# Side-chain replacements in a nanobody against a Helicobacter NYN domain

The target is an NYN domain-containing protein from Helicobacter.

Target sequence: MRVCVFVDGFNLYHALLALGDKSLKWVDLRALISCYLDGGDILEQVYYFSALLESNVEKKAKHLEYIHALETKGVTAILGKFKKKSLKCKACNALYTAYEEKQSDVNIAIQMLEDAFLDRCDKMILVSADTDFVSTVKKIRRLFPEKKMILLAPPKRLNRCYELRAAVHASLEIKKAHIKKSLFNPIYVLLVQSTETQIFKNA

Starting nanobody, numbered sequentially: EVQLVESGGGLVQAGESLRLSCAASGSGATMILAGWYRQPPGKQREGVAAINIFGKPSYAESVKGRFAISKANAKNTVYLQMNSLRPEDTAVYYCKVLIGDDLYWGQGTQVTVSS

Every structure, gain and loss described here is a computational estimate rather than a measurement.

Mutant 1. Q: In the binder, Leu33 rests against the target's Leu113, Glu114 and Phe117, and Asp102 forms a salt bridge with the target's Arg142. Do phenylalanine in place of Leu33 and leucine in place of Asp102 improve or worsen binding? A: They greatly worsen predicted binding, and no reliable pose emerges. The ring may crowd the target's helix, while leucine cannot pair with arginine.

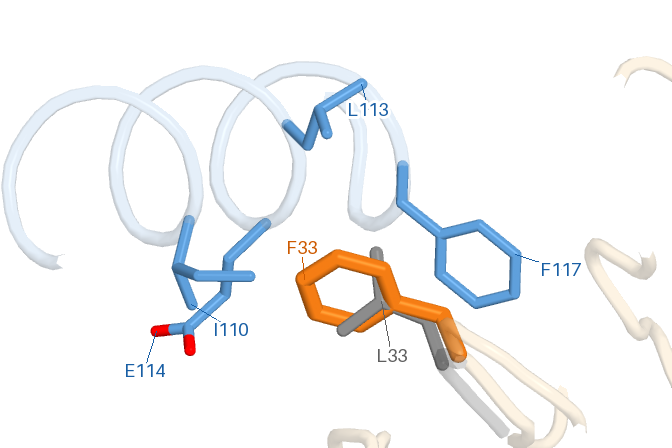
Phenylalanine (orange) in place of Leu33 (gray), with target Ile110, Leu113, Glu114 and Phe117 (blue). In every panel, a dashed line is a polar contact in that particular model; the text counts only contacts that most of the models share.

Mutant 2. Q: Binder Gly35 grazes target Phe117, and Tyr59 hydrogen-bonds through its backbone to target Arg120. Is a mutant with threonine at 35 and leucine at 59 likely to gain or lose affinity? A: It is predicted to lose a great deal, with no convincing complex. Leucine keeps the same backbone, so the contacts offer little explanation, though threonine may not fit where glycine did.

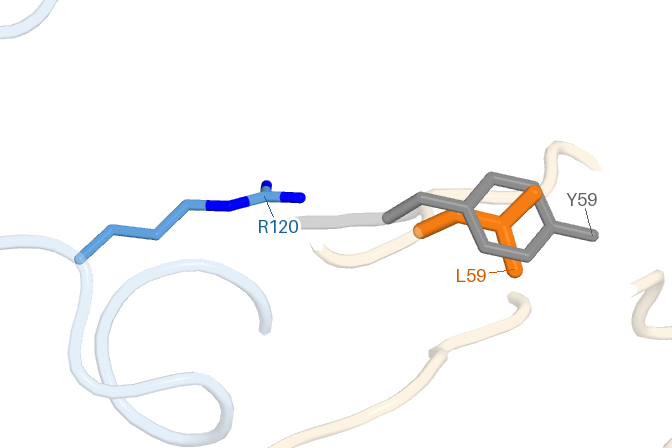
Leucine in place of Tyr59, with target Arg120.

Mutant 3. Q: Binder Leu33 lies against target Leu113, Glu114 and Phe117, and Ser58 hydrogen-bonds to target Arg120. Do arginine at 33 and tryptophan at 58 reduce affinity? A: Yes, predicted affinity falls sharply and the pose becomes uncertain. Both side chains are much larger than the originals, and arginine brings charge to a largely hydrophobic patch.

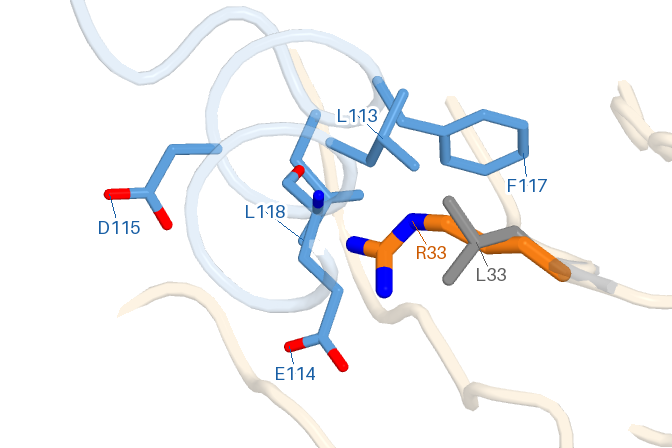
Arginine in place of Leu33, overlaid on the earlier pose, with target Leu113, Glu114, Asp115, Phe117 and Leu118.

Mutant 4. Q: Binder Asn52 touches target Ile110 and hydrogen-bonds to Glu114, while binder Leu103 nestles against target Phe117, Leu143 and Phe144. Do leucine at 52 and tryptophan at 103 help or hurt? A: They hurt modelled binding badly, leaving no dependable pose. Leucine has no polar group to offer Glu114, and tryptophan may overfill the hydrophobic cluster.

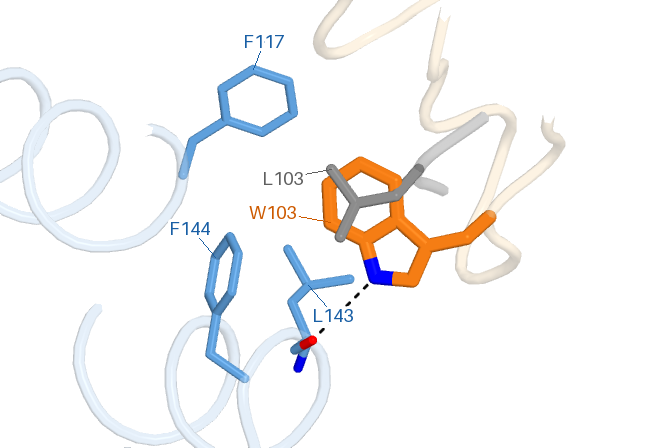
Tryptophan in place of Leu103, with target Phe117, Leu143 and Phe144.

Mutant 5. Q: Binder Thr30 makes no lasting target contact, and Ala34 only brushes target Phe117. Should serine at 30 and valine at 34 raise or lower affinity? A: They are expected to lower it. Neither position changes its contacts, but the hydrogen bond to target Glu114 passes from binder Asn52 to Ser58. That swap does not clearly explain the loss.

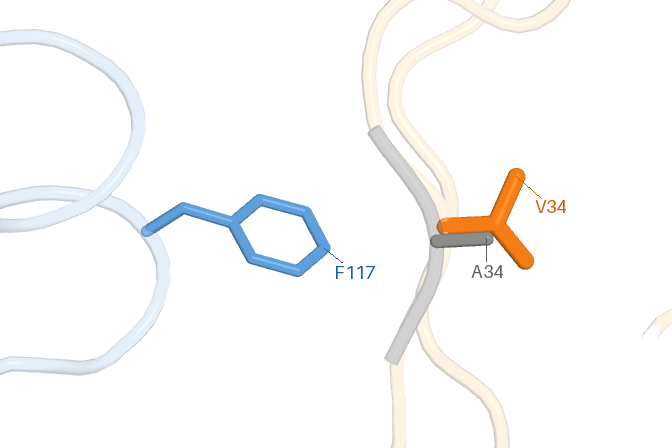
Valine in place of Ala34, with target Phe117.

Mutant 6. Q: Binder Asn52 contacts target Ile110 and Glu114, and Asp102 pairs with target Arg142. Do glutamate at 52 and valine at 102 weaken binding? A: Yes, predicted binding is far weaker, and no pose can be trusted. The new glutamate may repel Glu114, and valine cannot form the salt bridge.

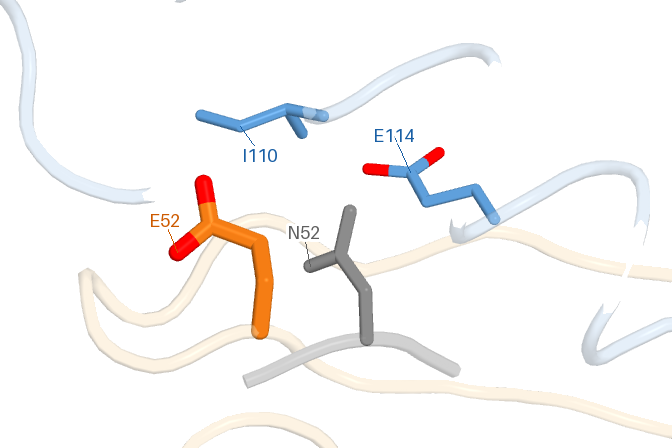
Glutamate in place of Asn52, with target Ile110 and Glu114.

Mutant 7. Q: Binder Val97 skims target Phe117, while Asp101 forms salt bridges with target Lys139 and Arg142 and a backbone hydrogen bond to Arg142. Do proline at 97 and glutamine at 101 improve or worsen binding? A: They worsen it severely in the prediction, which finds no settled pose. Glutamine lacks the charge that suits those basic residues, and proline could distort the base of CDR3.

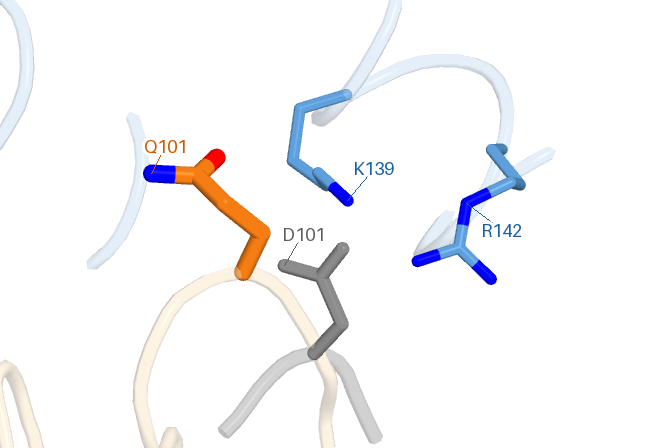
Glutamine in place of Asp101, with target Lys139 and Arg142.

Mutant 8. Q: Binder Ala34 lightly touches target Phe117, and Ile99 has no consistent target contact. Is a mutant with valine at 34 and lysine at 99 likely to gain or lose affinity? A: It is predicted to gain, and both replacements enter the running best. Neither adds a contact itself, but binder Leu98 now reaches Phe117, and Ser58 again takes the Glu114 hydrogen bond from Asn52. Since Val34 also appeared in the weaker mutant 5, its partner seems to matter. Lys99 may subtly reposition CDR3.

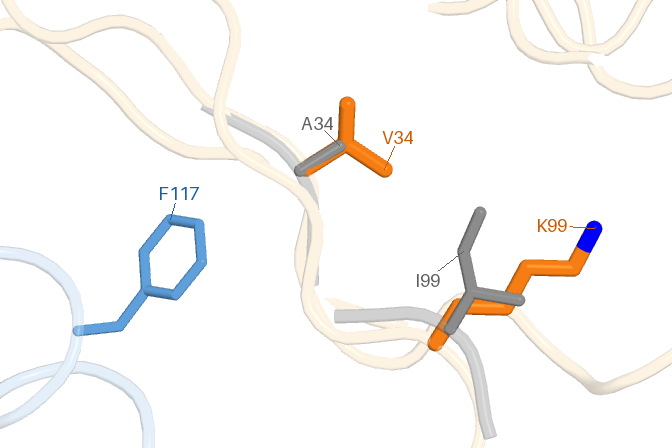
Valine in place of Ala34 and lysine in place of Ile99, with target Phe117.

Mutant 9. Q: Binder Asn52 now just rests on target Ile110, and Gly55 makes no steady contact. Do threonine at 52 and aspartate at 55 reduce affinity? A: Yes, computed affinity decreases. Thr52 still touches Ile110, and binder Phe54 joins it, so the contacts do not explain the decline. Perhaps the loop needs glycine's flexibility, or the added acid sits poorly near target Glu114.

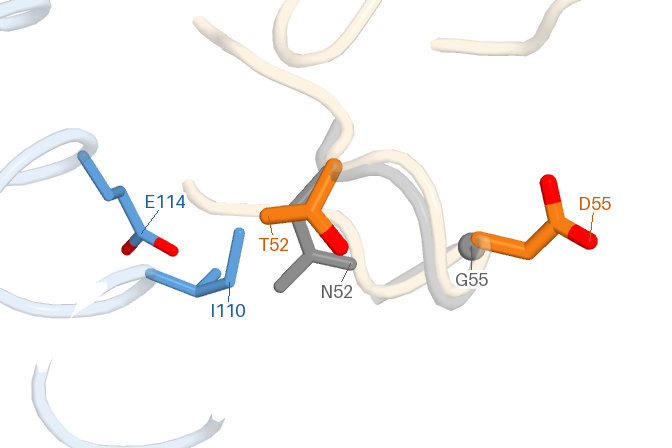
Threonine in place of Asn52 and aspartate in place of Gly55, with target Ile110 and Glu114.

Mutant 10. Q: Binder Gly28 has no regular target contact, and Asn52 lies against target Ile110. Do valine at 28 and threonine at 52 help or hurt? A: They help predicted binding, and both are carried forward. Val28 stays out of contact, while Thr52 and binder Phe54 both meet Ile110. Binder Lys56 gains a salt bridge with target Glu114, and Asp101 presses against target Arg142. These additions may explain the gain, and the result casts suspicion on Asp55 in the previous mutant.

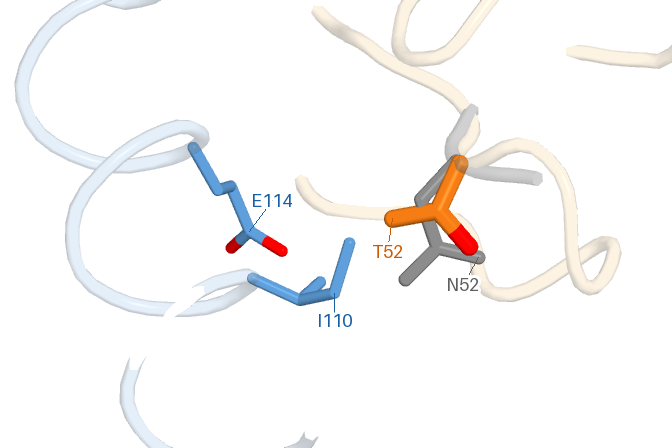
Threonine in place of Asn52, with the old binder overlaid on the new pose, beside target Ile110 and Glu114.

Mutant 11. Q: Binder Leu33 sits against target Leu113, Glu114 and Phe117, which Val97 only grazes. Should tyrosine at 33 and leucine at 97 raise or lower affinity? A: They are expected to lower it drastically, and no credible pose remains. Every larger residue tried at 33 has accompanied this result, suggesting a tight space, although each came with a second replacement.

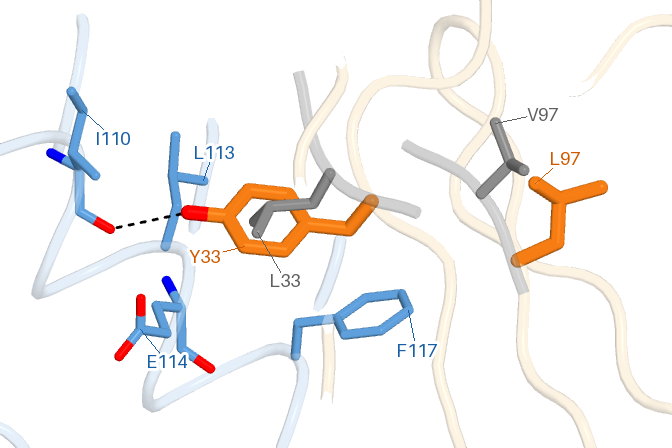
Tyrosine in place of Leu33 and leucine in place of Val97, with target Ile110, Leu113, Glu114 and Phe117.

Mutant 12. Q: Binder Tyr59 bonds through its backbone to target Arg120, and Asp102, by now without its salt bridge, only brushes target Leu143. Do histidine at 59 and serine at 102 weaken binding? A: No, predicted affinity increases, and both join the running best. The contacts stay the same and so do not explain the gain. A small neutral residue may suit 102 once its charge has no partner.

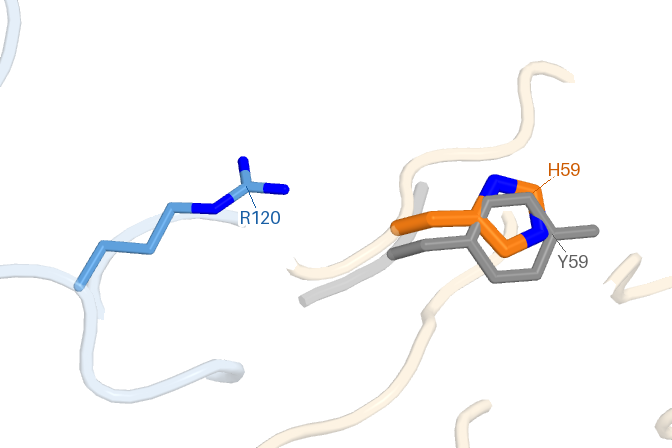
Histidine in place of Tyr59, with target Arg120.

Mutant 13. Q: Binder Thr52 touches target Ile110, while Ser58 lies against target Glu114 and hydrogen-bonds to both it and Arg120. Do valine at 52 and tryptophan at 58 improve or worsen binding? A: They make modelled binding much worse. Val52 shifts to Glu114, and Trp58 trades both hydrogen bonds for contact with target Leu118. Binder Asp101 regains its backbone bond to target Arg142, but Leu33 loses Glu114, and Tyr37 loses its packing against Phe117 and its bond to Asp119. The bulky ring may be displacing the binder.

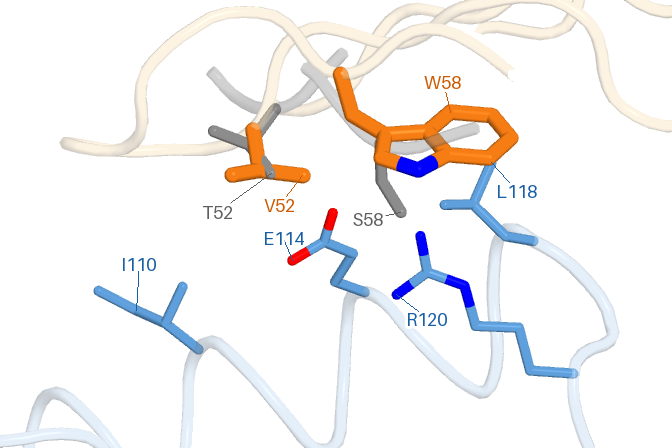
Tryptophan in place of Ser58 and valine in place of Thr52, with target Ile110, Glu114, Leu118 and Arg120.

Mutant 14. Q: Binder Ser58 bridges target Glu114 and Arg120, and Leu103 fits against target Phe117, Leu143 and Phe144. Is a mutant with threonine at 58 and asparagine at 103 likely to gain or lose affinity? A: The prediction is a large loss. Thr58 keeps Glu114 and touches target Leu118 but gives up Arg120. Asn103 exchanges its hydrophobic contacts for a hydrogen bond to the Leu143 backbone. Binder Leu98 reaches Phe144, while Thr52 leaves target Ile110. A polar bond probably makes a poor substitute for leucine's packing.

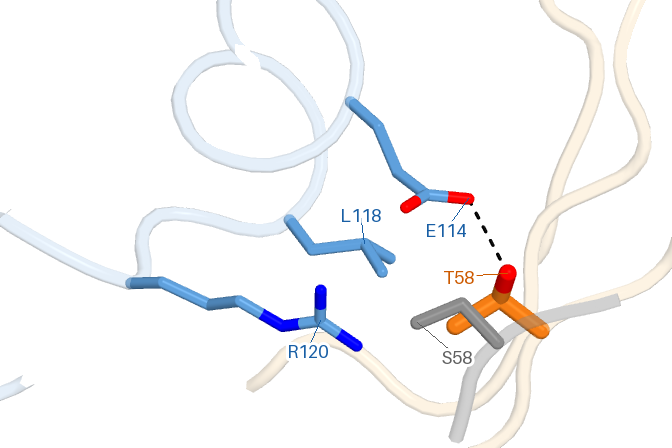
Threonine in place of Ser58, with target Glu114, Leu118 and Arg120.

Mutant 15. Q: Binder Phe54 leans on target Val106, and Ser102 skims target Leu143. Do lysine at 54 and phenylalanine at 102 reduce affinity? A: Yes, predicted affinity drops. Lys54 finds no stable partner, binder Thr52 loses target Ile110, and Phe102 makes no better contact than serine did. The ring at 54 probably helps hold CDR2 against the helix.

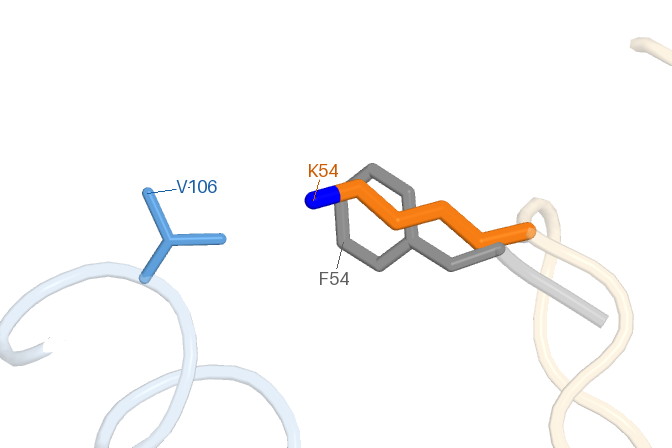
Lysine in place of Phe54, with target Val106.

Mutant 16. Q: Binder Leu98 and Leu103 both contact target Phe117 and Leu143, and Leu103 also reaches Phe144. Do phenylalanine at 98 and valine at 103 help or hurt? A: They hurt predicted binding greatly, and the pose is no longer reliable. The ring may crowd the cluster, while the shorter valine may leave a gap.

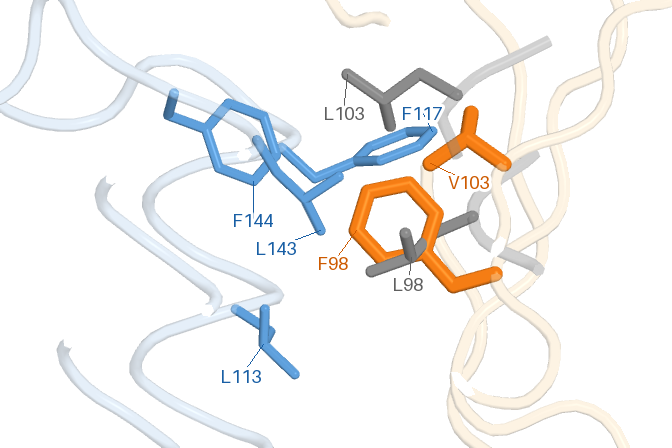
Phenylalanine in place of Leu98 and valine in place of Leu103, with target Leu113, Phe117, Leu143 and Phe144.

The best design overall is mutant 12, which carries Val28, Val34, Thr52, His59, Lys99 and Ser102. It has a confidently modelled interface and is predicted to bind far better than the start.

Final sequence: EVQLVESGGGLVQAGESLRLSCAASGSVATMILVGWYRQPPGKQREGVAAITIFGKPSHAESVKGRFAISKANAKNTVYLQMNSLRPEDTAVYYCKVLKGDSLYWGQGTQVTVSS

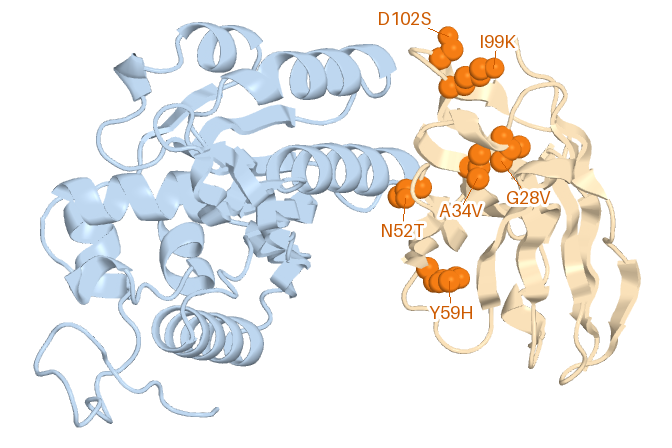
The final complex, with the target pale blue, the binder pale orange and the changed side chains as orange spheres.

What does this target want from a binder? Because replacements came in pairs, individual preferences remain inferences. The predictions favor a close hydrophobic fit around target Phe117 and its neighbors Leu113, Leu118, Leu143 and Phe144. The binder supplies this with leucines at 33, 98 and 103, a small Ala50, and Tyr37 and Lys96, which also hydrogen-bond to the Phe117 backbone. Further along the helix, the models favor threonine at 52 against target Ile110 and an aromatic ring at 54 against Val106.

Around that core, they favor a small hydroxyl side chain at binder position 58 for target Glu114 and Arg120, and an acid at 101 for Lys139 and Arg142. In the final model, binder Lys56 and the backbones of His59 and Gly100 add hydrogen bonds to target Gln111, Arg120 and Lys139, respectively. The predictions discourage extra bulk at 33, 58 and 98, changes of size or polarity at 103, lysine at 54, and new acids at 52 or 55. Every predicted gain leaves the three core leucines in place.